# Binder edits against a Chitinophagaceae universal stress protein

The target was a universal stress protein from Chitinophagaceae.

Target sequence: MTNILVPTDFTAYSLMMAEQAMKNGNYEKCNIVLFHAFQPPVSPLDMLGAGHRDPSCELMSEPFRQACKQLKDSHGSRINKIIVRCMTGSTRSVFRNFVEANDIDLIYCPEDYYFKPVHDRSVDPQFLFKKCGVPVLKSGVRKTEPVYEQPFMPSFPMAAQ

Starting minibinder sequence: GVEGLLKKIKEDYEKNPEPTKEGLELLKELKKIAKENPEYIQNFYIAQSAIDERKEEIKKAKQ

All structures and outcomes below were predicted by computation, and none was confirmed by experiment.

## Helix 3 and the helix 1 flank

The first variant combined N43P and F44L in binder helix 3, where N43 hydrogen-bonded to the backbone of target M47 and F44 lay against target N97. Predicted affinity fell sharply relative to the starting sequence, which remained the working design. The variant could not be placed reliably on the target. Proline may have distorted the helix, although its effect was not separated from that of F44L.

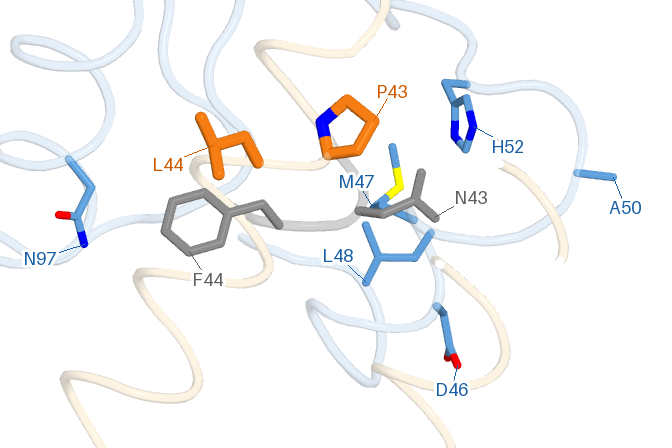
N43P and F44L, with old side chains in gray, new ones in orange and target residues, including M47 and N97, in blue. Each close-up shows one of several predicted models, with close polar atoms joined by dashes; the discussion ignores those that don't recur across predictions.

K7G changed a helix 1 residue with no persistent target contact. It was paired with Q42F in helix 3, where the glutamine rested on target H52 and hydrogen-bonded to target T88 and the backbone of target C86 and T88. This variant was predicted to be a far weaker binder than the working design. Its binding mode was unresolved. A phenyl ring cannot supply those hydrogen bonds, and glycine may also have loosened helix 1.

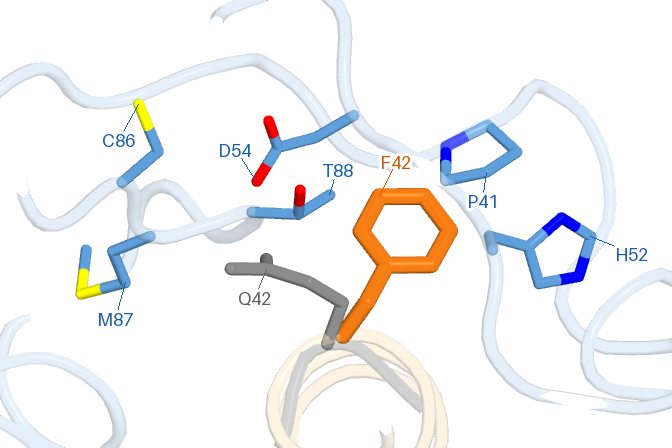
Q42F near target H52, C86 and T88.

K10P replaced a helix 1 lysine that leaned on target L45 and L48. In the model, this form performed about on a par with the working design, and it was not retained. P10 touched target M47 and L48, while binder L6 lost target L48, so gains and losses may have balanced.

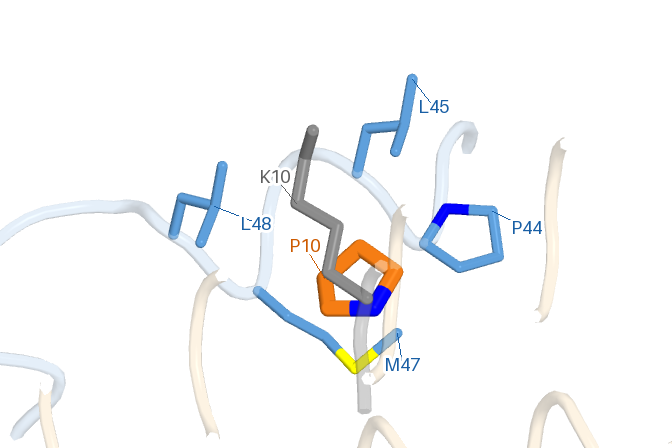
K10P beside target L45, M47 and L48.

Q42E alone exchanged the amide that bonded to target C86 and T88 for a carboxylate of similar shape. Computed binding was far weaker than that of the working design, and no dependable complex emerged. Charged glutamate cannot donate a side-chain hydrogen bond, which suggested that the target backbone here needs a donor.

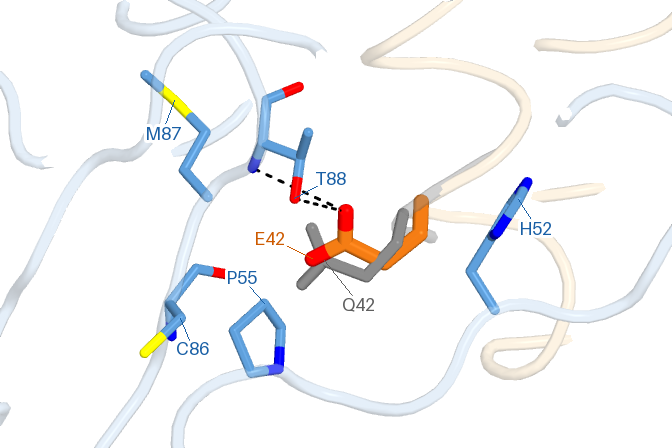
Q42E with target C86, M87 and T88.

Q42V put a short, branched hydrocarbon in place of the same hydrogen-bonding glutamine. Predicted binding appeared greatly diminished. The new contacts were uncertain, but valine presumably lacked both the reach and the polarity to engage the target strand.

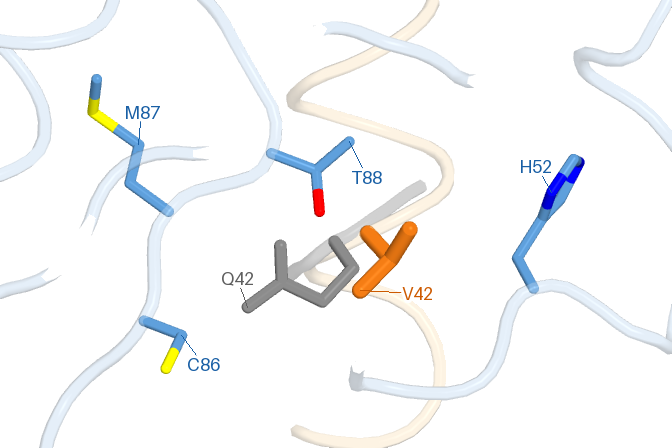
Q42V with target H52, C86 and T88.

I46V and E53A shortened two helix 3 side chains. I46 had nestled against target P41, M47 and T88, sharing a main-chain hydrogen bond with the last, and E53 had hydrogen-bonded to target Q39. Predicted affinity decreased relative to the working design. No trustworthy placement was obtained, and reduced packing, the missing polar group or both could have been responsible.

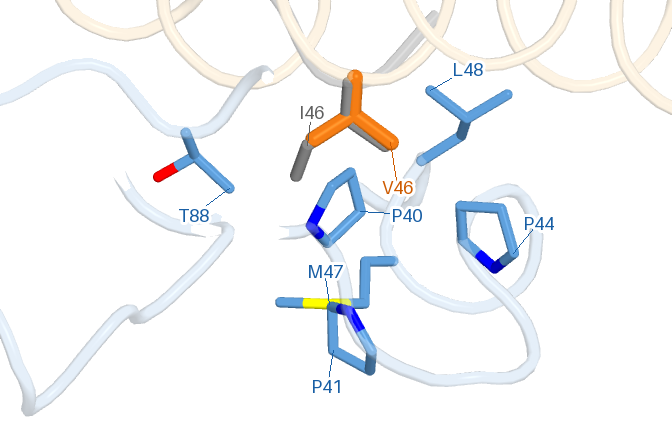
I46V among target P41, M47 and T88.

Q42S and E53H changed the partners of the target C86–T88 strand and of target Q39, respectively. The variant was modelled as much the weaker binder, with no settled position on the target. Serine can donate a hydrogen bond but may have been too short, and E53H may have contributed.

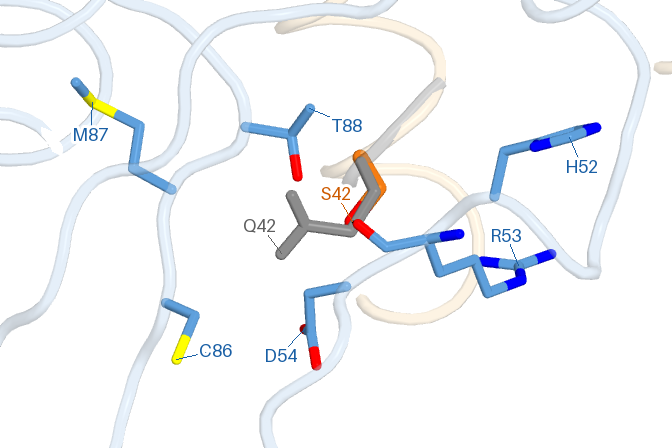
Q42S near target H52, C86 and T88.

## The rim and the polar contacts of helices 2 and 3

E3Y in helix 1 and I41Y in helix 3 replaced residues that made no lasting contact with the target. This form was predicted to perform better and became the working design. Y3 only grazed target L48, Y41 settled against target A101, and binder Q42 lost its contact with target H52. Added aromatic surface at the rim plausibly helped, but neither edit was tested alone.

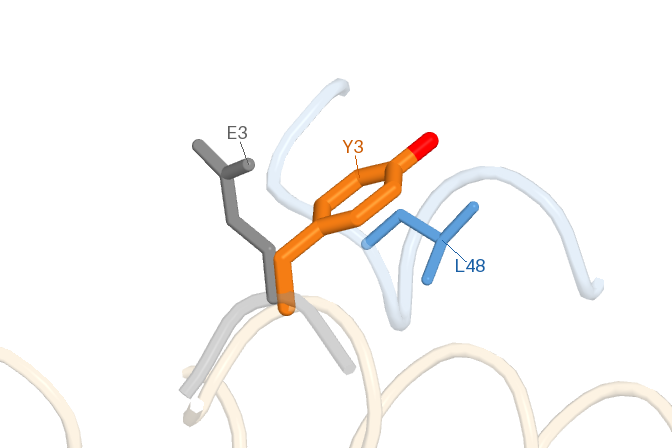
E3Y beside target L48.

Q42M and Q48Y altered helix 3 of this new background. Q42 still bonded to target C86 and T88, while Q48 hydrogen-bonded to target S93 and N97 and lay on target V94. Computed binding was far weaker than that of the working design, and the geometry was undetermined. Losing either amide could explain the result, as could the bulk of tyrosine.

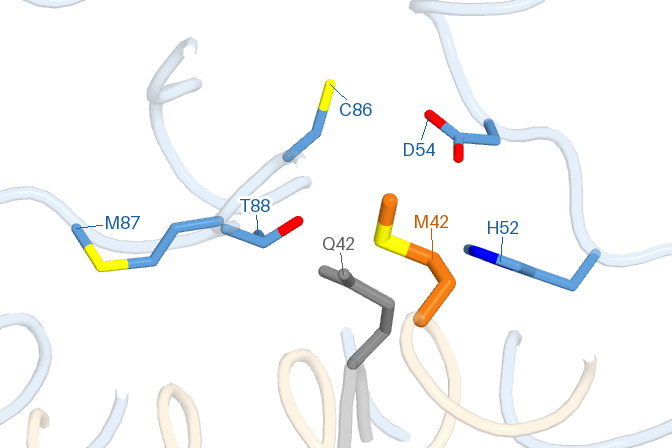
Q42M with target C86, M87 and T88.

K35T removed a helix 2 lysine that formed a salt bridge with target E100 in the working design. Predicted binding appeared strongly diminished. Although no reliable contacts could be assigned, the short, neutral threonine probably could not substitute for the charge pair.

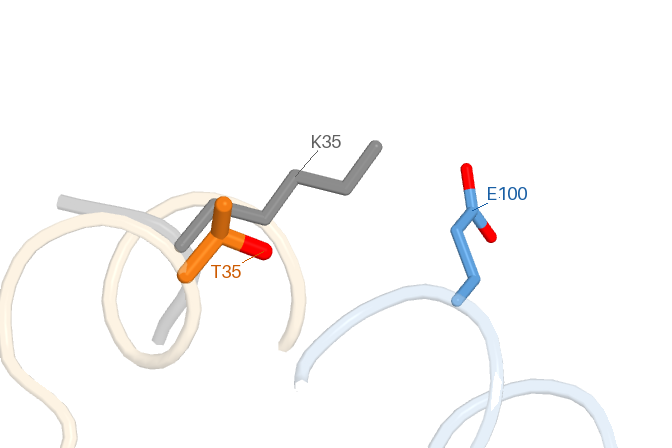
K35T opposite target E100.

S49M replaced a helix 3 serine that hydrogen-bonded to the backbone of target S90. Predicted affinity dropped steeply from that of the working design, and the binder's placement became uncertain. A flexible, nonpolar side chain may have been a poor partner for the polar backbone of this loop.

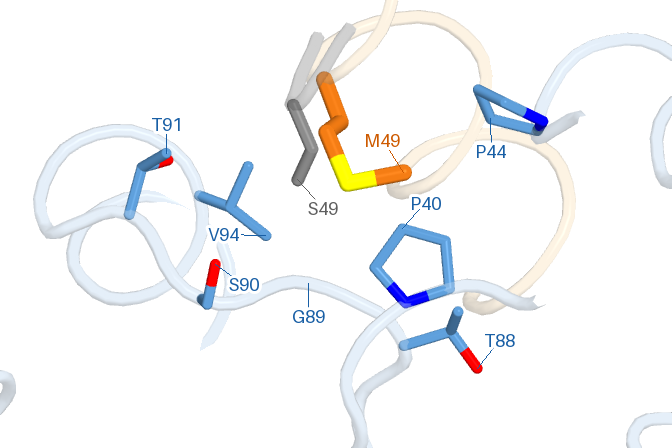
S49M by target P40, G89, S90 and T91.

K7L and N43Y were introduced together, where K7 brushed target L48 and N43 bonded to the backbone of target M47. The variant was predicted to be a much weaker binder than the working design. It yielded no credible arrangement with the target. A rigid ring at position 43 may have fitted the loop poorly, though K7L could not be excluded as the cause.

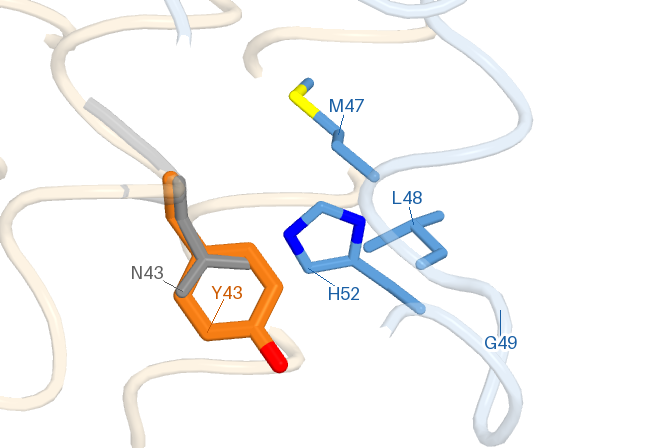
N43Y near target M47, L48 and H52.

N43K alone replaced the same asparagine, the partner of the target M47 backbone. This form performed better in the prediction and was carried forward as the working design. K43 lay along target L48 and hydrogen-bonded to its backbone, suggesting that a flexible donor suited this loop. Nearby contacts shifted: binder Y13 moved from target P44 and M47 to target L45, binder I46 gained target P44, and binder K10 lost target L48. Binder E14 also approached the like-charged target D46, a possible cost.

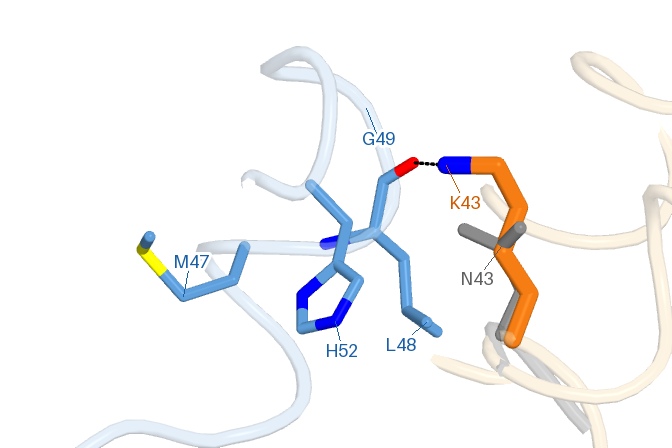
N43K near target M47, L48 and G49.

## The target's S90 loop and adjoining helix

Y45M replaced the helix 3 tyrosine seated against target M87, V94 and F98. Modelled binding was far weaker than that of the working design, and no well-defined complex resulted. This hydrophobic patch probably favored a broad aromatic ring over a narrow chain.

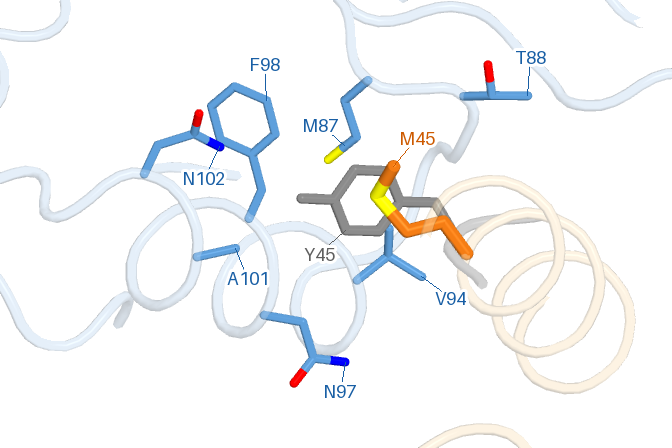
Y45M among target M87, V94 and F98.

K35D reversed the charge of the lysine paired with target E100. Predicted binding appeared severely diminished. D35 made no sustained target contact, and binder K31 lost its hydrogen bond to target N97. Together with K35T, this pointed to a need for the salt bridge, with repulsion perhaps an added penalty here.

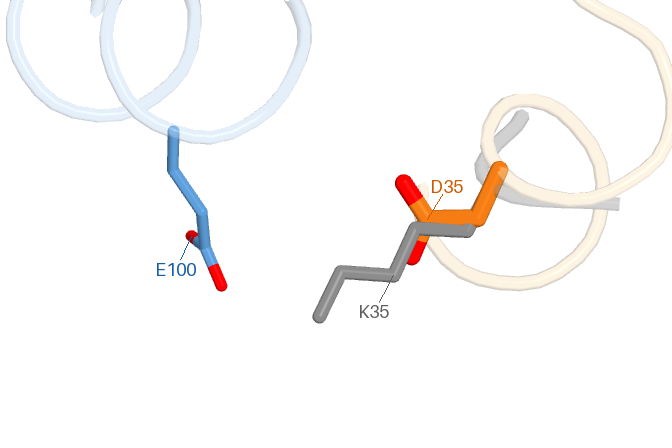
K35D opposite target E100.

S49H placed an imidazole where serine bonded to the backbone of target S90. Predicted affinity increased, and the variant became the working design. H49 preserved that backbone bond, added a hydrogen bond to target Q39, and fitted against target P40, G89, S90 and T91. Hydrogen bonds from binder Q48 to target N97 and from binder E53 to target S90 were lost. Unlike methionine, histidine apparently filled the space while satisfying its polar groups.

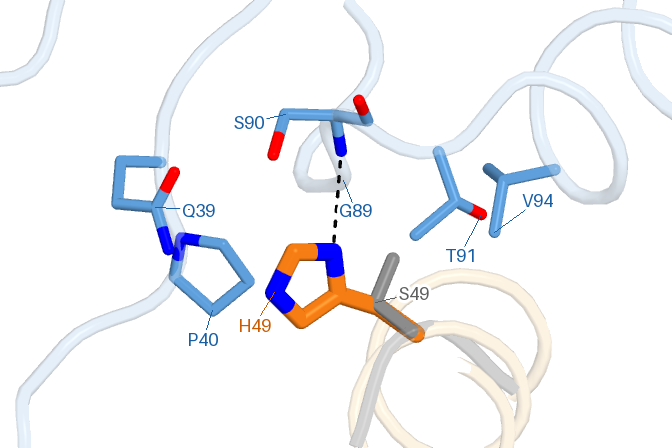
S49H among target Q39, P40, G89, S90 and T91.

Y41K replaced the tyrosine resting on target A101. The variant was predicted to be a far weaker binder than the working design. K41 scarcely reached target A101, binder K10 lost a salt bridge with target D46, and binder Y45 lost contact with target N97. New packing on target P40, P44 and M47, and the separation of binder E14 from target D46, did not compensate. The ring probably covered the nonpolar alanine better than a charged chain could.

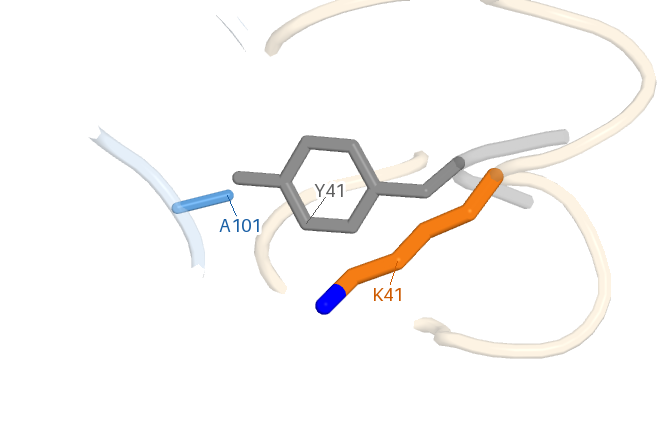
Y41K beside target A101.

## The whole interface

The best design carried E3Y, I41Y, N43K and S49H. Its interface was modelled with confidence, and it was predicted to bind far better than the starting sequence.

Final sequence: GVYGLLKKIKEDYEKNPEPTKEGLELLKELKKIAKENPEYYQKFYIAQHAIDERKEEIKKAKQ

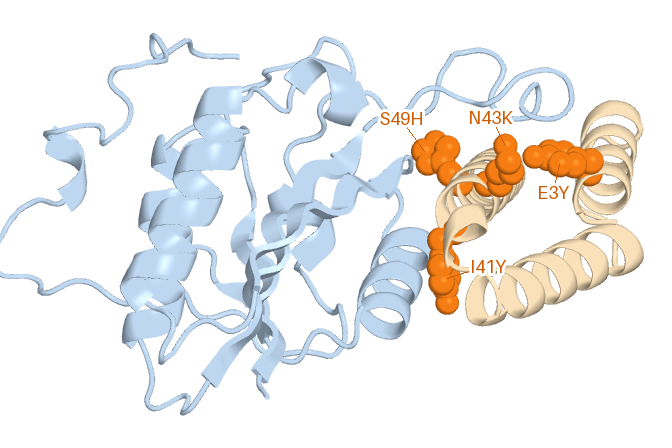
The final complex, with the target in pale blue, the binder in pale orange and side chains that differ from the start as orange spheres.

The predictions favored an interface carried mainly by binder helix 3. Its preferred polar residues were glutamine at 42, to hydrogen-bond with the target C86–T88 strand, and histidine at 49, to fill the space by target Q39 and S90. Tyrosine was preferred at 45, over target M87, V94 and F98, and at 41, over target A101. Lysine was favored at 43, although its contacts with target L48 did not persist in the final model, leaving the reason uncertain. Support for isoleucine at 46 came only from a paired edit.

On helix 2, the predictions favored a positive charge at 35, which joined binder K31 in pairing with target E100. Helix 1 tolerated proline at 10 without gain. The single edits to avoid were an acidic or short nonpolar residue at 42, a short neutral or acidic residue at 35, methionine at 45 or 49, and lysine at 41. Proline and tyrosine at 43 were also disfavored, but each was seen only alongside another edit.